The target was a DUF7768 domain-containing protein: MAEFKHRALGLNQKNKVIFIAMSKHLFYFRRHAVKYVLEKGYSPISQFGIFDYFVTDTVDRNTVVIANNNLIRVSDEMWVFGPISDGVLAEIELVKEWEKPIKYFKITREKDIQEVEEVKNKEDLEFESLDLKKAFFKLN

The starting binder was a nanobody, numbered here sequentially rather than by an antibody scheme: EVQLVESGGGQVETGGSLRLSCQASGSLDSIYITAWFRQRPGKEREFVATILSINNKTTYGSSVKGRFTISRDNAKSTVYLQMNSLKPEDTAVYYCYAILFQDGSWGQGTQVTVSS

The predicted pose of the binder on its target:
Amino acid sequence: MAEFKHRALGLNQKNKVIFIAMSKHLFYFRRHAVKYVLEKGYSPISQFGIFDYFVTDTVDRNTVVIANNNLIRVSDEMWVFGPISDGVLAEIELVKEWEKPIKYFKITREKDIQEVEEVKNKEDLEFESLDLKKAFFKLN
Amino acid sequence: EVQLVESGGGQVETGGSLRLSCQASGSLDSIYITAWFRQRPGKEREFVATILSINNKTTYGSSVKGRFTISRDNAKSTVYLQMNSLKPEDTAVYYCYAILFQDGSWGQGTQVTVSS
């Protein structure tokens, strides 16, 4: 008689927790970012998967901010996807204050997550505005 | 949503001083970063200064470092830009910019004119 095991009970290894940072204008890409992080062998926290429009429309903004900051705090790294928005810039500065690693990724084809590519040179980073680019380079 | 109102602009002589104010419509507690930018005539908007809410760390543009000071007063929900030793090249519209959770707000701008 074969012994039966539930596969989930045997899958208990630890891996890094990655906070996914991205512009609200890339909301549709949130699942592709989750998939990318999972396929790299890490555990993603999807801010937009947790704080959707219903939550952000019906819960006090400061309460949501506190929760989001705590999810960043428990993460091991932040991975930034796509052009840097104002909200993402703020989260970058928070993560730097907490001395956590940051990686940056560009999206070369929005419909095809296979086109996600790590950016290793800061001069190749994309920004939602020139003002944000200027702020980023003064702060970093 | 936060609204920002700048004030304190005007005309001043070379070598003079001005203090700009940026008053927020709510508590500064929800603001991660407050910045000042300026747009000189015929130029693109440029970075002037930032203050981070988490630690009050300040950063300045190279052309204003040592002359300008950014600060905040949480009781008044206001961020200040003290501008000393003003030069004609400081003539610009000065904008306050606040970064919040997934959002950012610009003030309307205030004109600073430095005469020779």

The site was mostly helical. The nanobody's CDR3 reached target Lys24, Gln47 and Asp86, CDR1 lay against target Asn69 and Ala90, CDR2 met target Glu97, and the framework paired with target Asp131 and Lys134. Nobody measured binding; every structure and outcome here was computed. Throughout, edited residues are the nanobody's, and the residues they touch are the target's.

We begin with Tyr32→Val + Phe101→Tyr. Tyr32 hydrogen-bonded to Asn69 and touched Val65 and Ala90, while Phe101 nestled among Gln47, Val64, Val65 and Asn68. The result was a large predicted loss. The mutant could not be placed reliably, so no contacts explain which edit mattered.

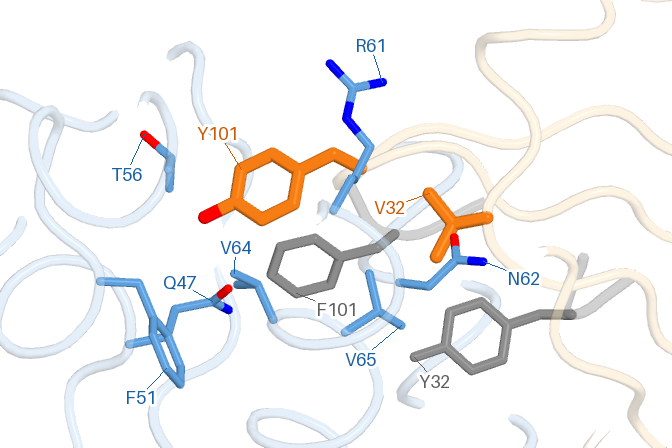
Tyr32→Val + Phe101→Tyr near target Gln47, Val64 and Val65, with old side chains gray, new ones orange and target residues blue. These views use one predicted model apiece and draw its polar contacts as dashes; the text counts only contacts that most of the models share.

Next came Thr50→Gly + Leu100→Phe, at residues that only grazed Leu139 and Gly87, respectively. This mutant was predicted to improve binding and became the incumbent, the design on which further edits were made. Gly50 had no steady partner and Phe100 still only grazed Gly87, leaving the gain unexplained.

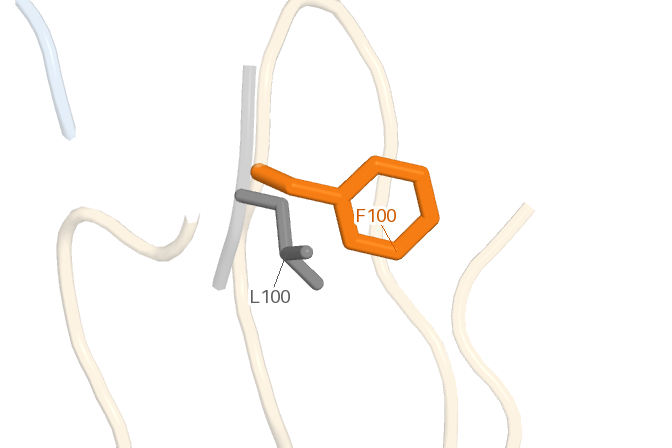
Leu100→Phe, with no target residue close enough to draw.

In Ile54→Leu + Gln102→Gly, the isoleucine had rested against Leu94, Glu97 and Trp98, and the glutamine had hydrogen-bonded to Gln47 and leaned on Phe48. The pair was predicted to impair binding severely. Leu54 let go of Trp98, and Gly102 lost both partners. Glycine has no amide side chain to reach Gln47, a plausible cost, though either edit could have contributed.

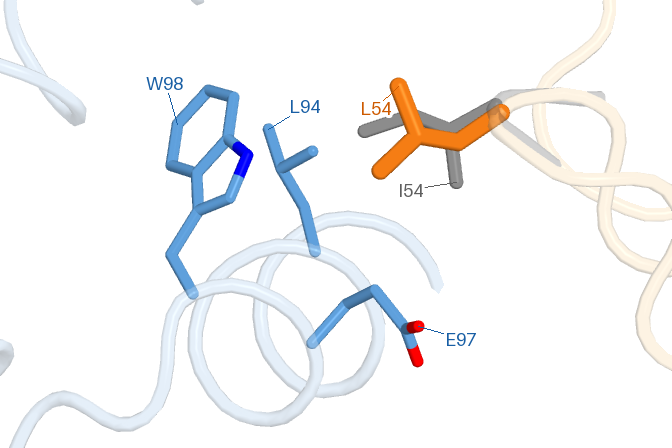
Ile54→Leu beside target Leu94, Glu97 and Trp98.

Tyr32→Phe + Ile99→Tyr changed the hydrogen-bond partner of Asn69 and an isoleucine seated on Asp86, Leu89 and Ala90. A large predicted loss followed, with no dependable model of the complex. The missing hydroxyl at 32 or crowding by a ring at 99 might have been responsible.

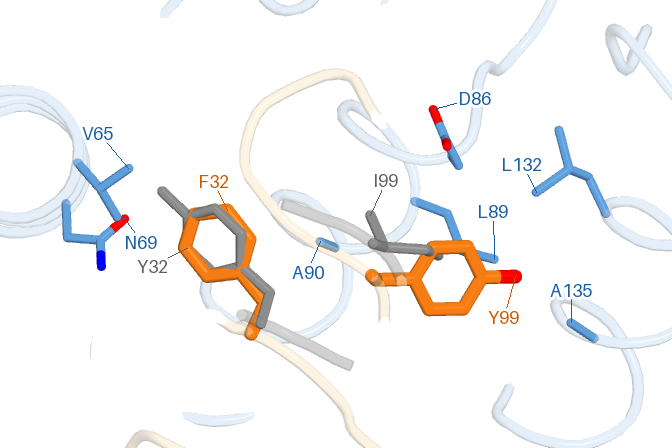
Tyr32→Phe + Ile99→Tyr among target Asn69, Asp86, Leu89 and Ala90.

Now consider Gln102→Gly + Gly104→Ser. Gln102 held Gln47 and Phe48, and the backbone of Gly104 hydrogen-bonded to Asp86. The predicted loss was large. Gly102 made only a backbone bond to Lys24. Ser104 added a side-chain bond to Asp86, but binder Tyr97 lost its own, so the serine apparently just traded one hydroxyl partner for another.

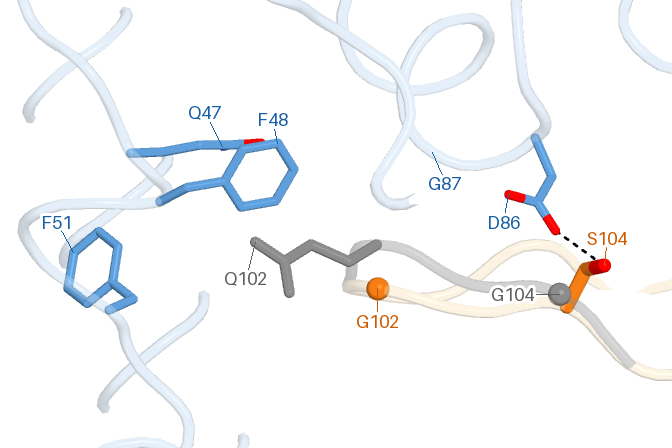
Gln102→Gly + Gly104→Ser with target Gln47, Phe48 and Asp86.

Tyr32→Arg + Gly104→Ser altered the residues bonded to Asn69 and Asp86. Predicted binding was essentially unchanged, and the incumbent stayed. Arg32 kept the bond to Asn69 and the contact with Ala90, suggesting that hydrogen bonding there may matter more than a ring. Binder Tyr97 again lost Asp86, while binder Lys57 gained a possibly compensating salt bridge to Glu97.

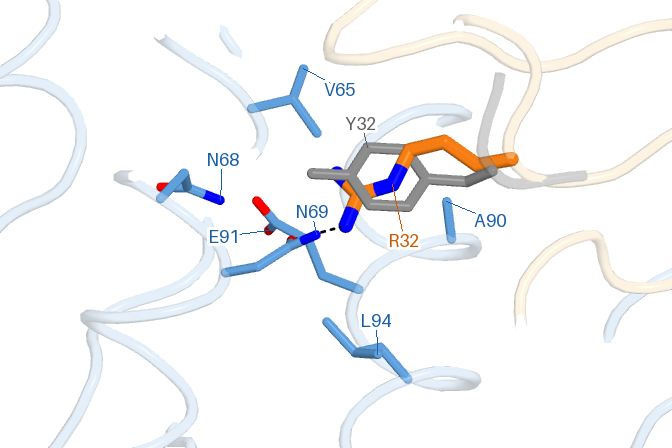
Tyr32→Arg near target Val65, Asn69 and Ala90.

With Ile54→Leu + Phe100→Gly, the outgoing isoleucine touched Leu94, Glu97 and Trp98, whereas the phenylalanine hardly reached Gly87. This brought a predicted gain, and both edits entered the incumbent. Leu54 kept only Glu97, but binder Leu52 and Lys57 now engaged that glutamate too, and binder Asp29 settled against Asn62. Shedding a bulky, little-used ring may have let the loops adjust, although neither edit was tested alone.

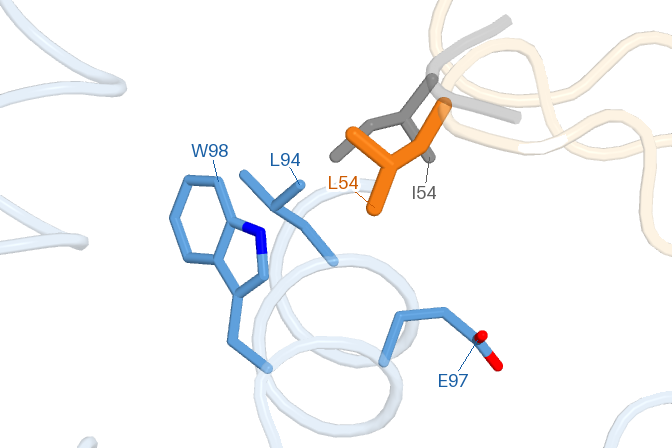
Ile54→Leu with target Leu94, Glu97 and Trp98.

Leu52→Asp + Ile99→Val replaced a leucine lying on Glu97 and shortened the side chain covering Asp86, Leu89 and Ala90. It was predicted to impair binding greatly, and no reliable arrangement emerged. Repulsion between neighboring carboxylates and thinner packing at 99 are both reasonable guesses.

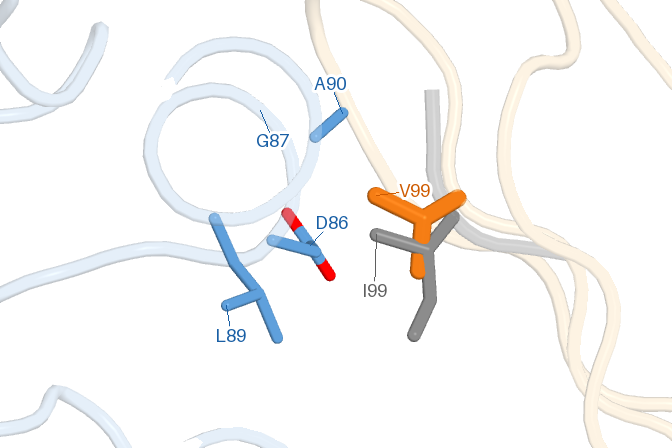
Ile99→Val, overlaid on the earlier design's pose, near target Asp86, Leu89 and Ala90.

In CDR1, Tyr32→Phe + Ile33→Leu changed a tyrosine touching Val65, Asn69, Ala90 and Leu94, and an isoleucine touching Glu93 and Leu139. The outcome was a heavy predicted loss, with the nanobody's placement uncertain. Phenylalanine cannot supply the hydrogen bond to Asn69, which may explain it, though the different branching at 33 could also matter.

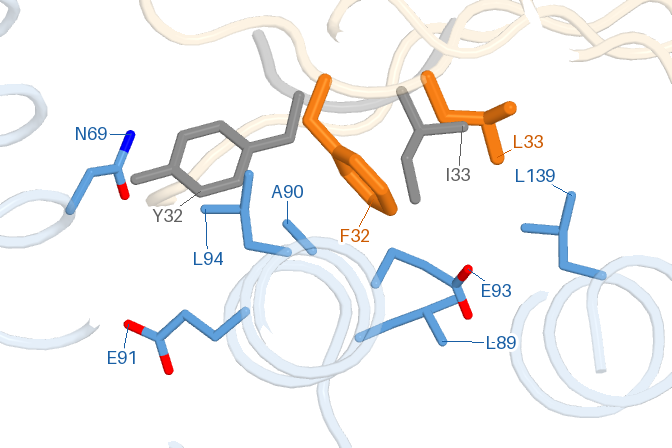
Tyr32→Phe + Ile33→Leu among target Asn69, Ala90, Glu93 and Leu139.

Then came Ile99→Leu + Phe101→Tyr. Ile99 sat on Asp86, Leu89 and Ala90, and the ring of Phe101 on Val64, Val65 and Asn68. These edits were predicted to impair binding sharply. There was no trustworthy complex to inspect, but these patches may be sensitive to side-chain shape or an added hydroxyl.

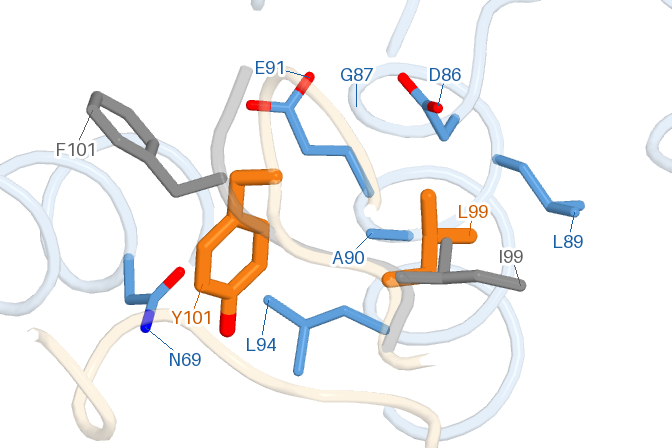
Ile99→Leu + Phe101→Tyr, overlaid on the earlier design's pose, with target Asn69, Asp86, Leu89 and Ala90.

Ser27→His + Ser30→Tyr involved one serine resting on Arg61 and another brushing Arg61, Asn62 and Val65. The prediction hardly moved, and neither edit was kept. His27 had no stable contact, while Tyr30 lay against Val65 and bonded to Asn62 through its backbone. Gains and losses may have cancelled.

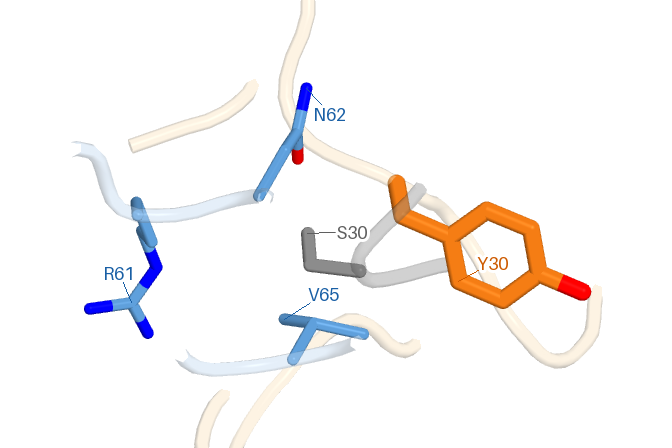
Ser30→Tyr beside target Arg61, Asn62 and Val65.

Before Lys57→Arg + Gly104→Ser, the lysine formed a salt bridge with Glu97 and the glycine a backbone bond with Asp86. The mutant showed a large predicted loss. Arg57 bridged both Glu93 and Glu97, and Ser104 added its bond to Asp86, yet binder Tyr97, Ile99 and Gln102 lost Asp86, Ala90 and Phe48, respectively. The new polar contacts perhaps came at the expense of CDR3's fit.

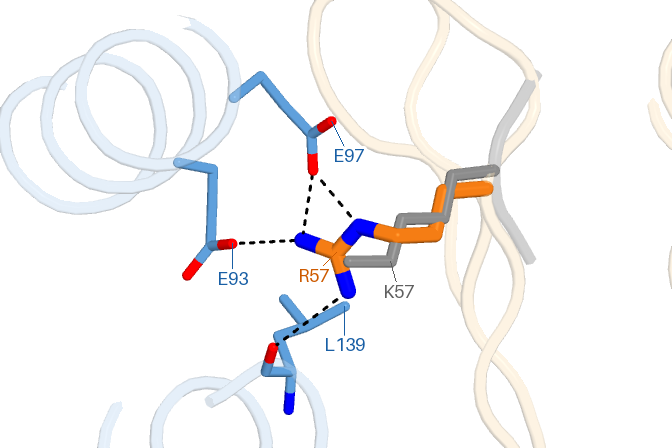
Lys57→Arg near target Glu93, Glu97 and Leu139.

Leu54→Ile + Gly104→Ser changed residues in contact with Glu97 and Asp86. It was predicted to impair binding, though less drastically than the preceding mutant. Ile54 regained Leu94 and Trp98, but as Ser104 engaged Asp86, binder Tyr97 lost its bond there and binder Ile99 left Ala90. The recovered packing seemingly did not make up the difference.

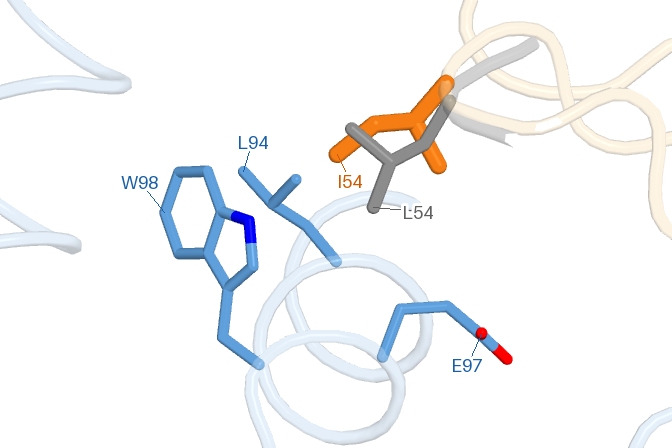
Leu54→Ile beside target Leu94, Glu97 and Trp98.

In Leu28→Gln + Leu52→Tyr, the first leucine had skimmed Asn62 and the second had pressed on Glu97. The predicted loss was steep. Gln28 found no lasting partner, and Tyr52 hydrogen-bonded to Glu93 and the backbone of Leu139. Meanwhile binder Tyr32 lost its packing against Val65 and Asn69, which suggests that CDR1 was disturbed.

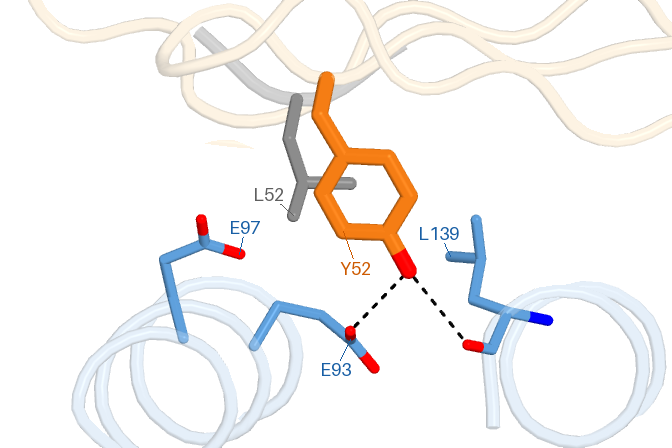
Leu52→Tyr with target Glu93, Glu97 and Leu139.

Gly100→Leu + Gln102→Gly exchanged a glycine lightly touching Asp86, Gly87 and Ala90, and the glutamine holding Gln47 and Phe48. Together they were predicted to impair binding strongly. No convincing complex formed in the model, so added bulk at 100 and the missing amide at 102 both remain suspects.

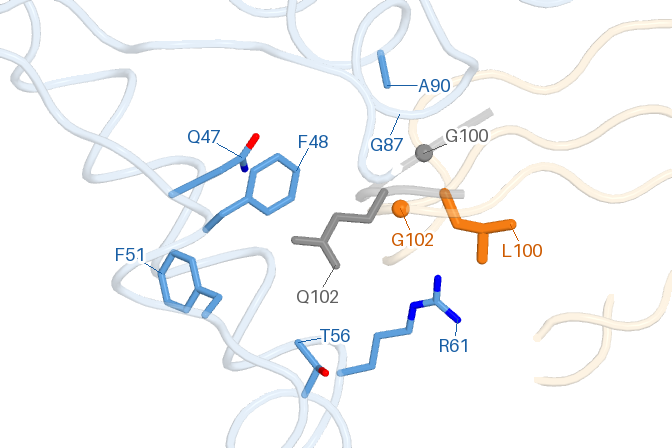
Gly100→Leu + Gln102→Gly near target Gln47, Phe48, Gly87 and Ala90.

Gln102→Tyr + Asp103→Trp put rings in place of that same glutamine and of an aspartate that paired with Lys24 while lying near the like-charged Asp86. This gave a large predicted loss. Tyr102 kept Phe48 and made a backbone bond to Lys24 but lost Gln47, and Trp103 made only glancing contacts. Relieving the repulsion probably could not repay the lost hydrogen bond and salt bridge.

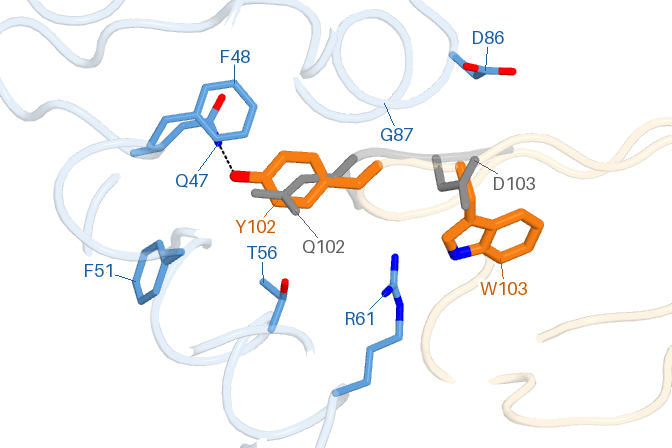
Gln102→Tyr + Asp103→Trp among target Gln47, Phe48, Arg61 and Asp86.

For Asp29→Leu + Gln102→Gly, the old partners were Asn62 for the aspartate, and Gln47 and Phe48 for the glutamine. The mutant was predicted to impair binding severely. Both new residues scarcely met the target, and binder Leu52 and Lys57 came away from Glu97, so the cost may have been spread across several loops.

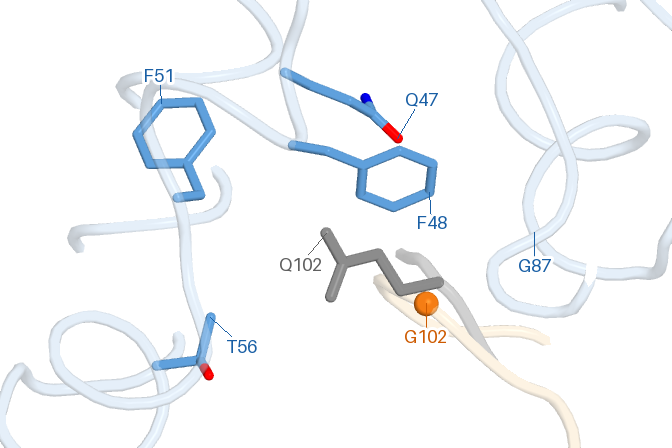
Gln102→Gly near target Gln47, Phe48 and Gly87.

The best design overall carried Thr50→Gly + Ile54→Leu + Leu100→Gly, a large predicted gain over the start, with a confidently modelled interface: EVQLVESGGGQVETGGSLRLSCQASGSLDSIYITAWFRQRPGKEREFVAGILSLNNKTTYGSSVKGRFTISRDNAKSTVYLQMNSLKPEDTAVYYCYAIGFQDGSWGQGTQVTVSS

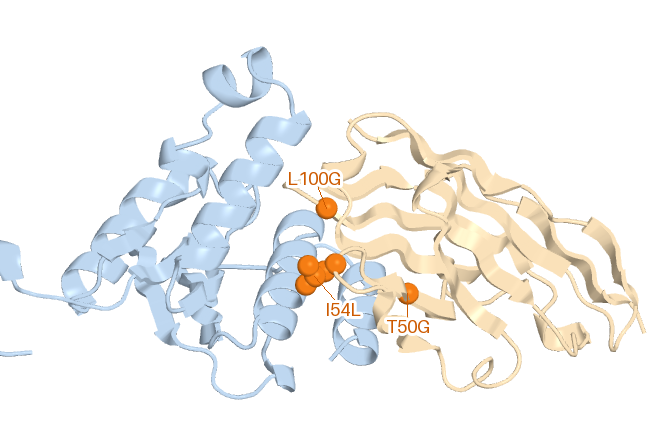
The final complex, with the target pale blue, the nanobody pale orange and side chains that differ from the start as orange spheres.

So what does this target want? Because the edits came in pairs, any preference at a single position is an inference. The predictions favored a hydrogen-bond donor at binder position 32, tyrosine or possibly arginine, for target Asn69, and glutamine at 102 for target Gln47. They favored keeping the hydrophobic binder residues Ile99, against target Leu89 and Ala90, and Phe101, against target Val64 and Val65. Around target Glu97, the best design offered Leu52, Leu54, Asn55 and the positively charged Lys57, and it paired Asp103 with target Lys24. Glycine sufficed at binder positions 50 and 100. The framework salt bridges to target Asp131 and Lys134 persisted but were never tested.

The predictions argued against mutants that removed the polar groups at 32 or 102, reshaped 99 or 101, or put an acid or a ring at 52. Serine at 104 never accompanied a gain, and always came with the loss of binder Tyr97's bond to target Asp86. On this surface, they favored preserving the existing fit over adding contacts.